# Antibody Fv variants against a YueH-like protein

The target is a YueH-like protein from Bacillaceae.

Target sequence (residues written without a prefix): MKIRKNFLEGLEQKVYIYENKKEEFFLIAVPAIEWSYSFLYQDEEIQSKLLHSLMERVPLETAETLSSRIVQWTTEM

Starting Fv (heavy chain H: and light chain L:, each numbered sequentially): VH: QVQLQQSGAELVKPGASVKLSCKASGYTFTDFFMYWVKQRPGQGLEWIGEIWPGNGKTNFNEKFKSKATLTVDKSSSTAYMQLSSLTSEDSAVYYCTRGFYSLYWGQGTLVTVSA VL: DIQMTQSPASLSVSVGETVTITCRASENIDDWLAWYQQKQGKSPQLLVYAASKLMDGVPSRFSGSGSGTQYSLKINSLQSEDFGSYYCQHASQGSWTFGGGTKLEIK

Structure prediction before any mutation:
Amino acid sequence: MKIRKNFLEGLEQKVYIYENKKEEFFLIAVPAIEWSYSFLYQDEEIQSKLLHSLMERVPLETAETLSSRIVQWTTEM
Amino acid sequence: QVQLQQSGAELVKPGASVKLSCKASGYTFTDFFMYWVKQRPGQGLEWIGEIWPGNGKTNFNEKFKSKATLTVDKSSSTAYMQLSSLTSEDSAVYYCTRGFYSLYWGQGTLVTVSA
Amino acid sequence: DIQMTQSPASLSVSVGETVTITCRASENIDDWLAWYQQKQGKSPQLLVYAASKLMDGVPSRFSGSGSGTQYSLKINSLQSEDFGSYYCQHASQGSWTFGGGTKLEIK
Repeated sequence: MKIRKNFLEGLEQKVYIYENKKEEFFLIAVPAIEWSYSFLYQDEEIQSKLLHSLMERVPLETAETLSSRIVQWTTEM
Repeated sequence: QVQLQQSGAELVKPGASVKLSCKASGYTFTDFFMYWVKQRPGQGLEWIGEIWPGNGKTNFNEKFKSKATLTVDKSSSTAYMQLSSLTSEDSAVYYCTRGFYSLYWGQGTLVTVSA
Repeated sequence: DIQMTQSPASLSVSVGETVTITCRASENIDDWLAWYQQKQGKSPQLLVYAASKLMDGVPSRFSGSGSGTQYSLKINSLQSEDFGSYYCQHASQGSWTFGGGTKLEIK
């Protein structure tokens, strides 16, 4: 499990990234905004889906930033 | 504070190439897709393609795959679009814009292709 | 892949009227739709995202609605600054599709 840091309006937010390589999925948790999301390696349009889920919790620009960073971070693993 | 500053107007001859630039500031360049959009005079908006600045991966509208080349320079936070084999159909304003829902747009670059 | 059919192509209306612009997608787009306003000689400006969410600073006389394949932008009590062109857009990873646009003109 990896922990990444995101800053929202100067406040640090921990982003927990769990990867299960055997079952080929990710689980993402951001406790500070009471949000989590899981997706499979083969799921399409993940950045768009993360964005639209996050927009229910945070403003648009924050949701775009965080969805983008989650995709980048999960691609690096 | 977010700005997308595009390069100046271009007057070019048919068959030539042109390289347009879009300099980003006020945000982390690698956090967002960069998109390019064409608008011919008096016409609607057309999506050309997108580039992910983090790794340089691109996706294109099929119409533009052989016309446009997208690149980035991460050190200068600048996106580029090269248009090749120019014809009068390429005379348009070209925009860069950032983000899945495009809140910030460049000012546009006018390309005029004239014999 | 996804086609966006926007109507009408143009409207001639008076200040104070109510306008509805529609956009039909060739398949379900899950509310992944934006509306842009473009004033003559300017870059497009985002009005509505995710079909119904109004950008900060956009007047409340603008509203977006719809689901599935049919979406609308409504402008109540049109003001003189609202004339210009309007575009819907479906956004997905690796593909954007704009509607053909609606030119809103003073009658």

All structures and binding effects here are computational predictions, and none is an experimental measurement.

## H:G54F

If the binder takes on H:G54F, its engagement with the target will likely be enhanced. The glycine in CDR-H2 has no steady contact, whereas phenylalanine packs against Q72, and nearby H:W52 gains contact with V71. The ring probably helps by covering helix surface that glycine leaves bare. This variant becomes the incumbent.

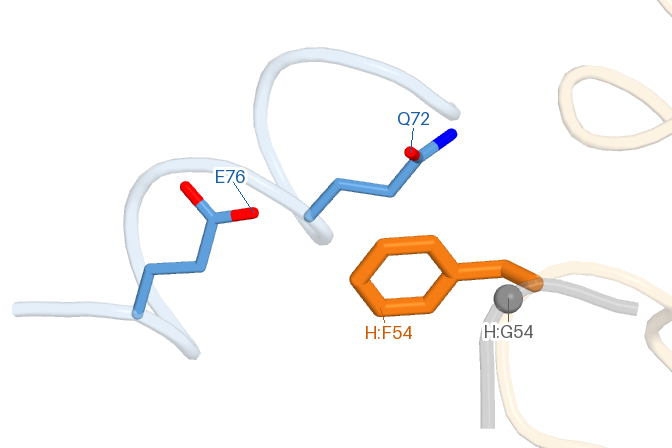
H:G54F beside Q72 and E76, with the old side chain in gray, the new one in orange and target residues in blue. Here and below, any dashes link polar atoms that lie close in one sampled model; the description keeps to bonds found in a majority of the models.

## H:F33M and H:W52Y

With H:F33M and H:W52Y installed, the binder is predicted to match the incumbent. In CDR-H1, methionine gives up a marginal contact with Q47. In CDR-H2, tyrosine exchanges tryptophan's packing on V71 and Q72 for hydrogen bonds to S68 and Q72, so polar contacts may compensate for the smaller ring. Neither edit is kept.

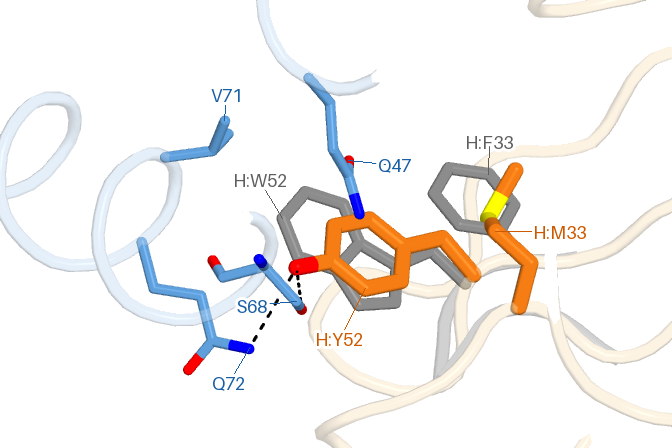
H:W52Y and H:F33M with Q47, S68, V71 and Q72.

## L:Y49R and L:Q93M

Here L:Y49R and L:Q93M are evaluated, and the result is a predicted looser binder than the incumbent. Arginine at framework position L:49 still lies against M55 and L60, but brings a charge to a nonpolar patch. Methionine in CDR-L3 shifts from E45 to Q47 and S48, with a side chain poorly suited to hydrogen bonding. H:D31 also loses some contact with S68 and R69. Either edit could be responsible, and both are dropped.

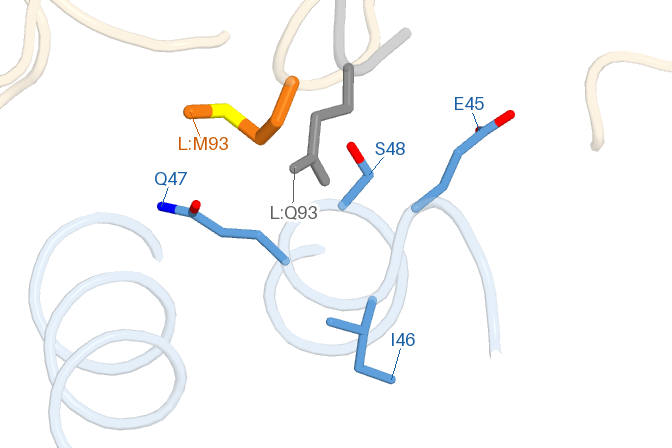
L:Q93M with E45, I46, Q47 and S48.

## H:T30Q, H:Y101W and L:S92I

If the binder takes on H:T30Q, H:Y101W and L:S92I, its engagement will likely be impaired. H:Q30 still hydrogen-bonds to Q72, and L:92 remains peripheral. The clearest change is in CDR-H3, where tryptophan reaches M55 and L60 but loses tyrosine's packing on L51 and H52 and its hydrogen bond to H52. That is a plausible cause, though it is not isolated. The incumbent stands.

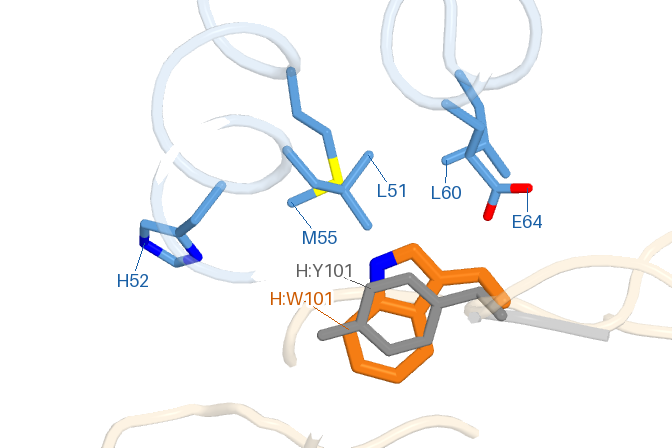
H:Y101W among L51, H52, M55, L60 and E64.

## L:W32Y and L:Q93E

With L:W32Y and L:Q93E installed, the model predicts a superior binder. Tyrosine in CDR-L1 touches only H52, where tryptophan also covered E45, S48 and K49. Meanwhile L:93, previously confined to E45, now hydrogen-bonds to the backbone of Q47 and S48 and to the S48 side chain. Exposed amides at the start of a helix suit an acceptor such as glutamate, and the smaller ring may give it room. Both edits pass into the new incumbent.

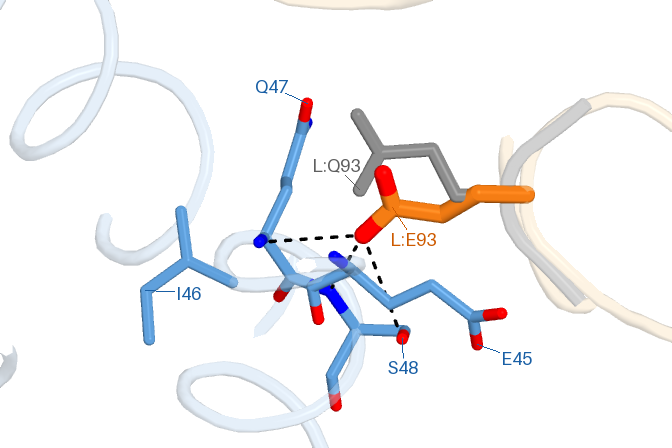
L:Q93E beside E45, I46, Q47 and S48.

## H:D31A, H:F54G and L:E93Q

The combination of H:D31A, H:F54G and L:E93Q gives a far looser predicted binder than the incumbent. Alanine in CDR-H1 forfeits the salt bridge to R69 and the hydrogen bonds to S68 and Q72. Glycine removes the helpful ring from Q72, and L:Q93 only grazes E45 through Q47. Weakening both ends of the interface at once probably explains the size of the loss. The edits are discarded.

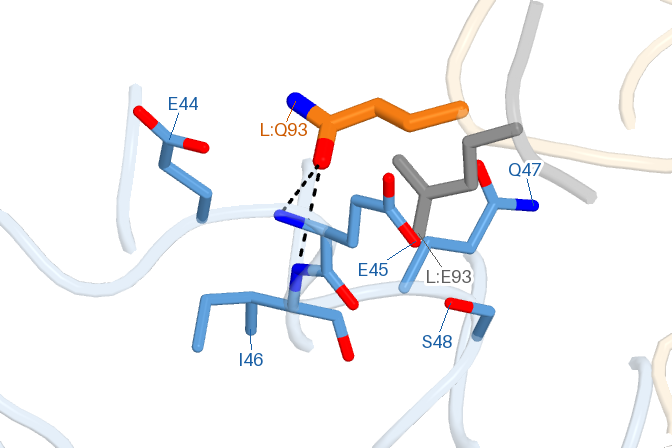
L:E93Q with target residues E44 through S48.

## H:F33T, H:F54Y and H:L103A

If the binder takes on H:F33T, H:F54Y and H:L103A, its engagement will likely be enhanced. H:Y54 keeps the packing on Q72 and adds a hydrogen bond to E76. The smaller residues at H:33 and at H:103 in CDR-H3 give up faint contacts with Q47 and E61, respectively, and H:Y104 also leaves E61. The new bond is the obvious addition, but no single edit can be credited. All three are carried forward.

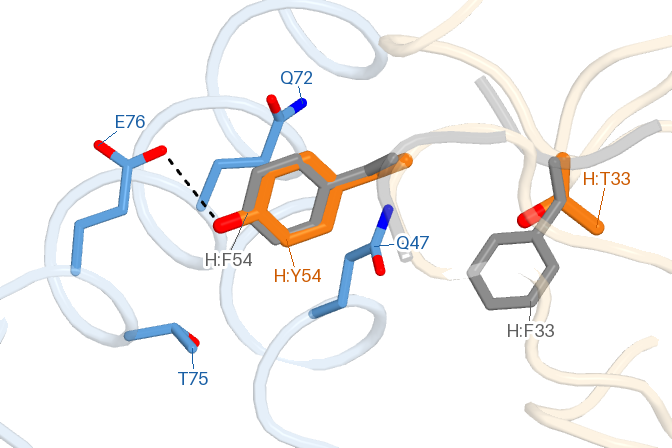
H:F54Y and H:F33T with Q47, Q72, T75 and E76.

## H:T28I and H:F32Y

With H:T28I and H:F32Y installed, the binder is expected to be equivalent to the incumbent. In CDR-H1, isoleucine only brushes R69, as threonine did. H:Y32 retains the packing on E64 and hydrogen-bonds to T65 and the E61 backbone. These bonds may merely replace ones the same groups would make with water. The incumbent is unchanged.

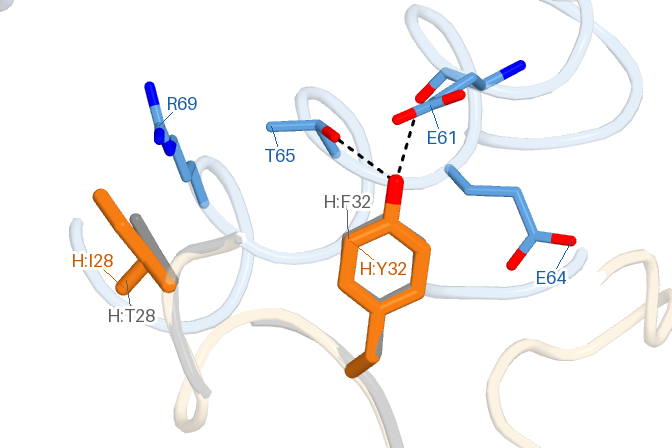
H:F32Y and H:T28I with E61, E64, T65 and R69.

## H:Y54F, H:A103L and L:E93Q

Under evaluation are H:Y54F, H:A103L and L:E93Q, and the variant is predicted to bind about as tightly as the incumbent. H:F54 loses the bond to E76, while H:L103 and H:Y104 return to E61. This time L:Q93 hydrogen-bonds to the backbone from I46 through S48, suggesting that hydrogen bonding matters more here than charge. The tie also weakens the case that the E76 bond drove the previous gain. None of these reversions is kept.

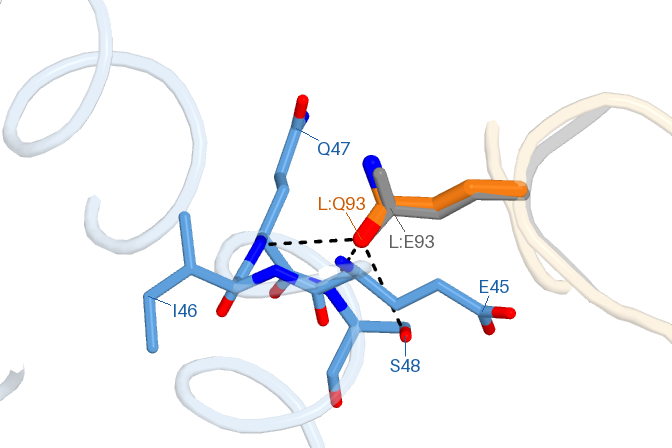
L:E93Q beside E45, I46, Q47 and S48.

## H:D31S, H:Y101N and L:E93I

If the binder takes on H:D31S, H:Y101N and L:E93I, its engagement will likely be severely impaired. The model cannot place this variant reliably, so its contacts are unknown. By inference, serine lacks the charge for R69, asparagine cannot cover the L51, M55 and L60 patch, and isoleucine offers no acceptor to Q47 and S48. The incumbent stays.

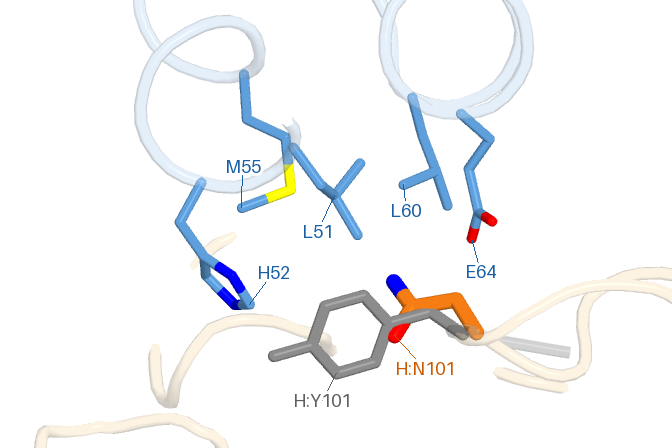
H:Y101N with L51, H52, M55, L60 and E64, the variant being laid onto the earlier design's pose.

## H:W52G and H:G99Y

With H:W52G and H:G99Y installed, the prediction is a far inferior binder. Glycine abandons tryptophan's packing on V71 and Q72. Tyrosine in CDR-H3 packs on E64, which glycine only skimmed, but H:F32 loses that same residue. A gap at H:52, crowding at H:99, or both could account for the loss. Neither edit is retained.

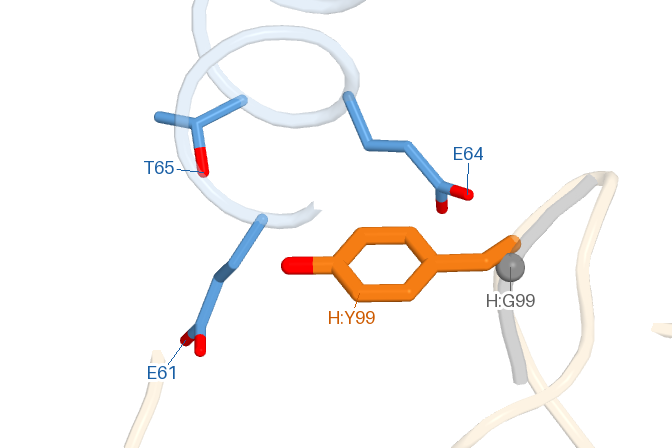
H:G99Y near E61, E64 and T65.

## H:D31L, H:R98Y and H:Y101I

The variant with H:D31L, H:R98Y and H:Y101I is modelled as a much looser binder than the incumbent. Leucine packs on T65, S68 and R69 but cannot pair with the arginine's charge, and H:Y98 in CDR-H3 loses the salt bridge to E61. H:I101 holds L51, M55 and L60 while losing H52. Nonpolar contact seems a poor substitute for these polar interactions, and the edits are dropped.

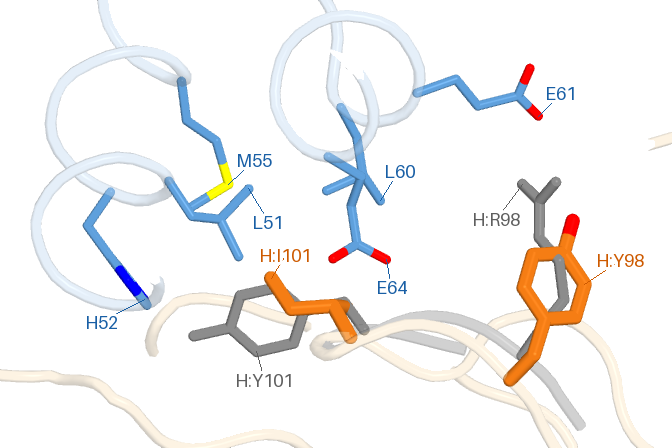
H:Y101I and H:R98Y with L51, H52, M55, L60, E61 and E64.

## H:F32H and H:Y54F

If the binder takes on H:F32H and H:Y54F, its engagement will likely be preserved. Histidine keeps the packing on E64 and T65 and adds a hydrogen bond to T65. Phenylalanine stays on Q72 without bonding to E76. Both positions appear to need a ring more than a particular polar group. The incumbent remains.

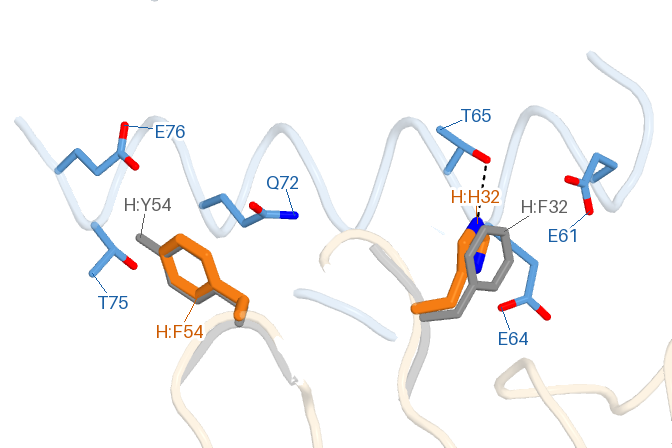
H:F32H and H:Y54F with E61, E64, T65, Q72, T75 and E76.

## H:Y101W, L:Y32F and L:Y49N

With H:Y101W, L:Y32F and L:Y49N installed, the binder is expected to be far inferior. Tryptophan again loses L51 and H52, and asparagine hardly reaches M55 and L60, where L:Y49 packed. L:F32 keeps H52 and adds S48. Poorer coverage of the nonpolar patch from both chains is the likeliest explanation. Nothing is carried forward.

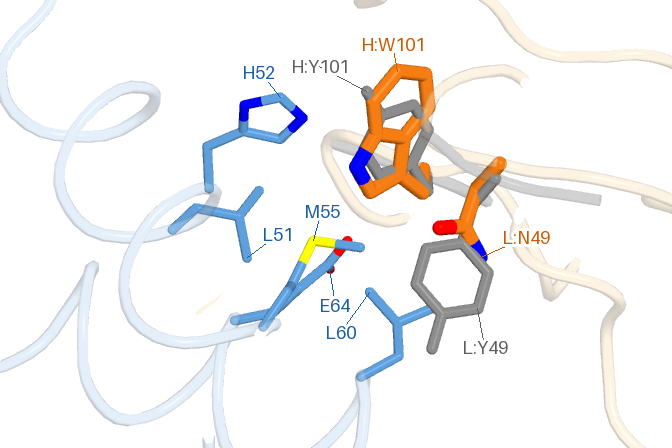
H:Y101W and L:Y49N around L51, H52, M55, L60 and E64.

## H:F32P, H:Y54D and H:G99R

Next come H:F32P, H:Y54D and H:G99R, giving a predicted binder much looser than the incumbent. Proline loses the packing on E64 and T65. Aspartate hydrogen-bonds to Q72 but sets a negative charge near E76, which probably repels it. H:R99 forms a salt bridge to E61 while H:R98 loses its own, so the pairing merely moves. The incumbent holds.

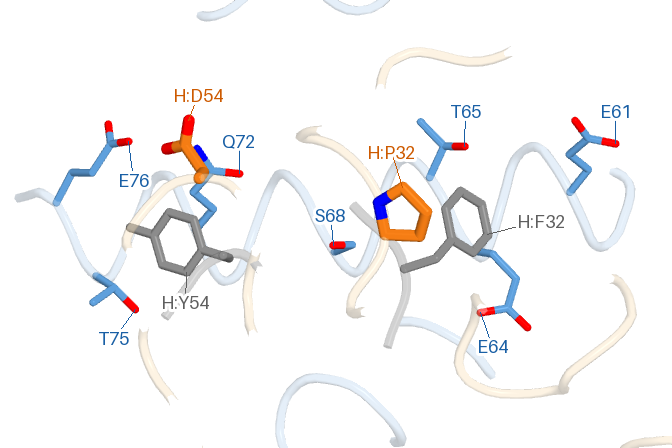
H:Y54D and H:F32P with E61, E64, T65, S68, Q72, T75 and E76.

## L:Y32F

If the binder takes on L:Y32F alone, its engagement will likely be preserved. Phenylalanine packs on H52, as tyrosine does, and also on S48, while small contact changes elsewhere have no evident net effect. The hydroxyl seems dispensable, which points to H:Y101W and L:Y49N as the liabilities when they accompanied this edit. The incumbent keeps its tyrosine.

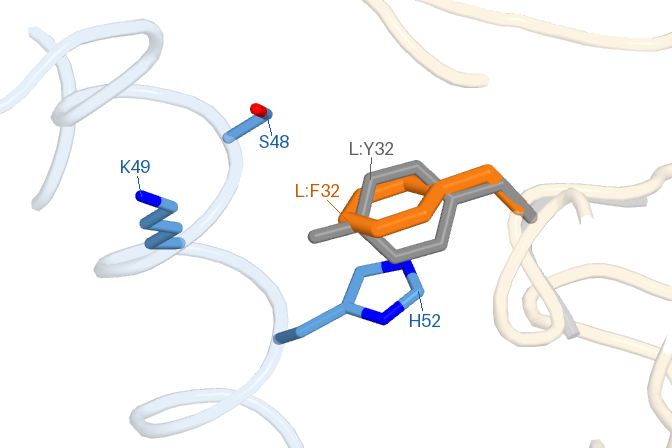
L:Y32F beside S48, K49 and H52.

## L:A50F

With L:A50F installed, the model predicts an equivalent binder. Alanine in CDR-L2 only skims H52 and M55, whereas phenylalanine packs on both. The contacts do not explain why this brings no gain, although H:Y101 already covers both residues. The edit is not adopted.

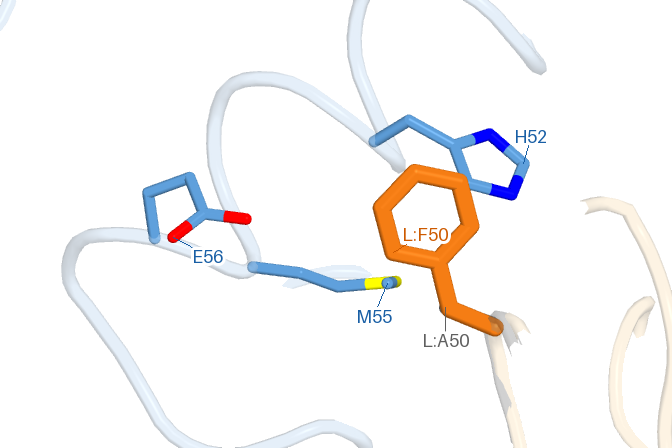
L:A50F beside H52, M55 and E56.

## The overall best design

The best design is the incumbent established by H:F33T, H:F54Y and H:L103A. It differs from the start by H:F33T, H:G54Y, H:L103A, L:W32Y and L:Q93E, and is predicted to bind far better, with a confidently modelled interface.

Final sequence: VH: QVQLQQSGAELVKPGASVKLSCKASGYTFTDFTMYWVKQRPGQGLEWIGEIWPYNGKTNFNEKFKSKATLTVDKSSSTAYMQLSSLTSEDSAVYYCTRGFYSAYWGQGTLVTVSA VL: DIQMTQSPASLSVSVGETVTITCRASENIDDYLAWYQQKQGKSPQLLVYAASKLMDGVPSRFSGSGSGTQYSLKINSLQSEDFGSYYCQHASEGSWTFGGGTKLEIK

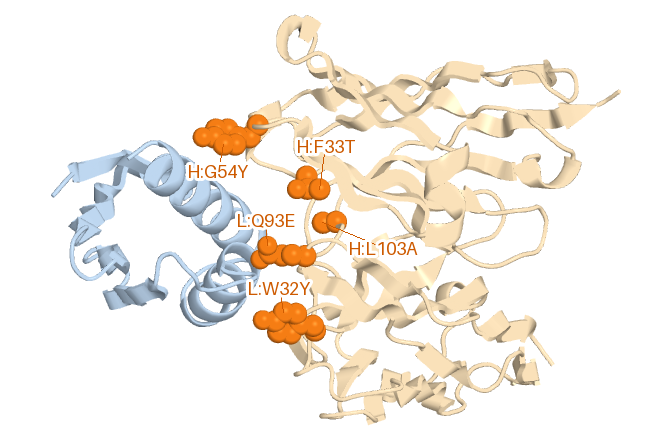
The whole final complex, with the target in pale blue, the binder in pale orange and side chains that differ from the start as orange spheres.

## What this target wants

At the centre, the predictions favor aromatic coverage of L51, H52, M55 and L60. H:F100, H:Y101 and L:Y49 supply it, with phenylalanine or tyrosine at L:32 against H52. H:Y101 also hydrogen-bonds to H52, and the backbone of H:100 and H:101 bonds to E64.

Around this core, they favor complementary charges: H:D31 against R69, H:R98 against E61 and L:K53 against E56, though the last is never varied. At L:93 they favor an acceptor, glutamate or glutamine, facing the backbone of Q47 and S48.

Along the helix carrying Q72, they favor rings. Phenylalanine or tyrosine suits H:54, where replacing glycine gives the only gain isolated to one edit. Tryptophan or tyrosine serves at H:52, and phenylalanine, tyrosine or histidine at H:32. Extra hydrogen bonds from these rings, or extra bulk at L:50, bring no clear predicted benefit.

The predictions disfavor replacing H:D31, H:R98, H:Y101 or L:Y49, stripping the rings from H:32, H:52 or H:54, enlarging H:G99, making L:93 nonpolar, and placing an acid beside E76. These warnings come largely from combined edits, so the individual cost of each remains uncertain.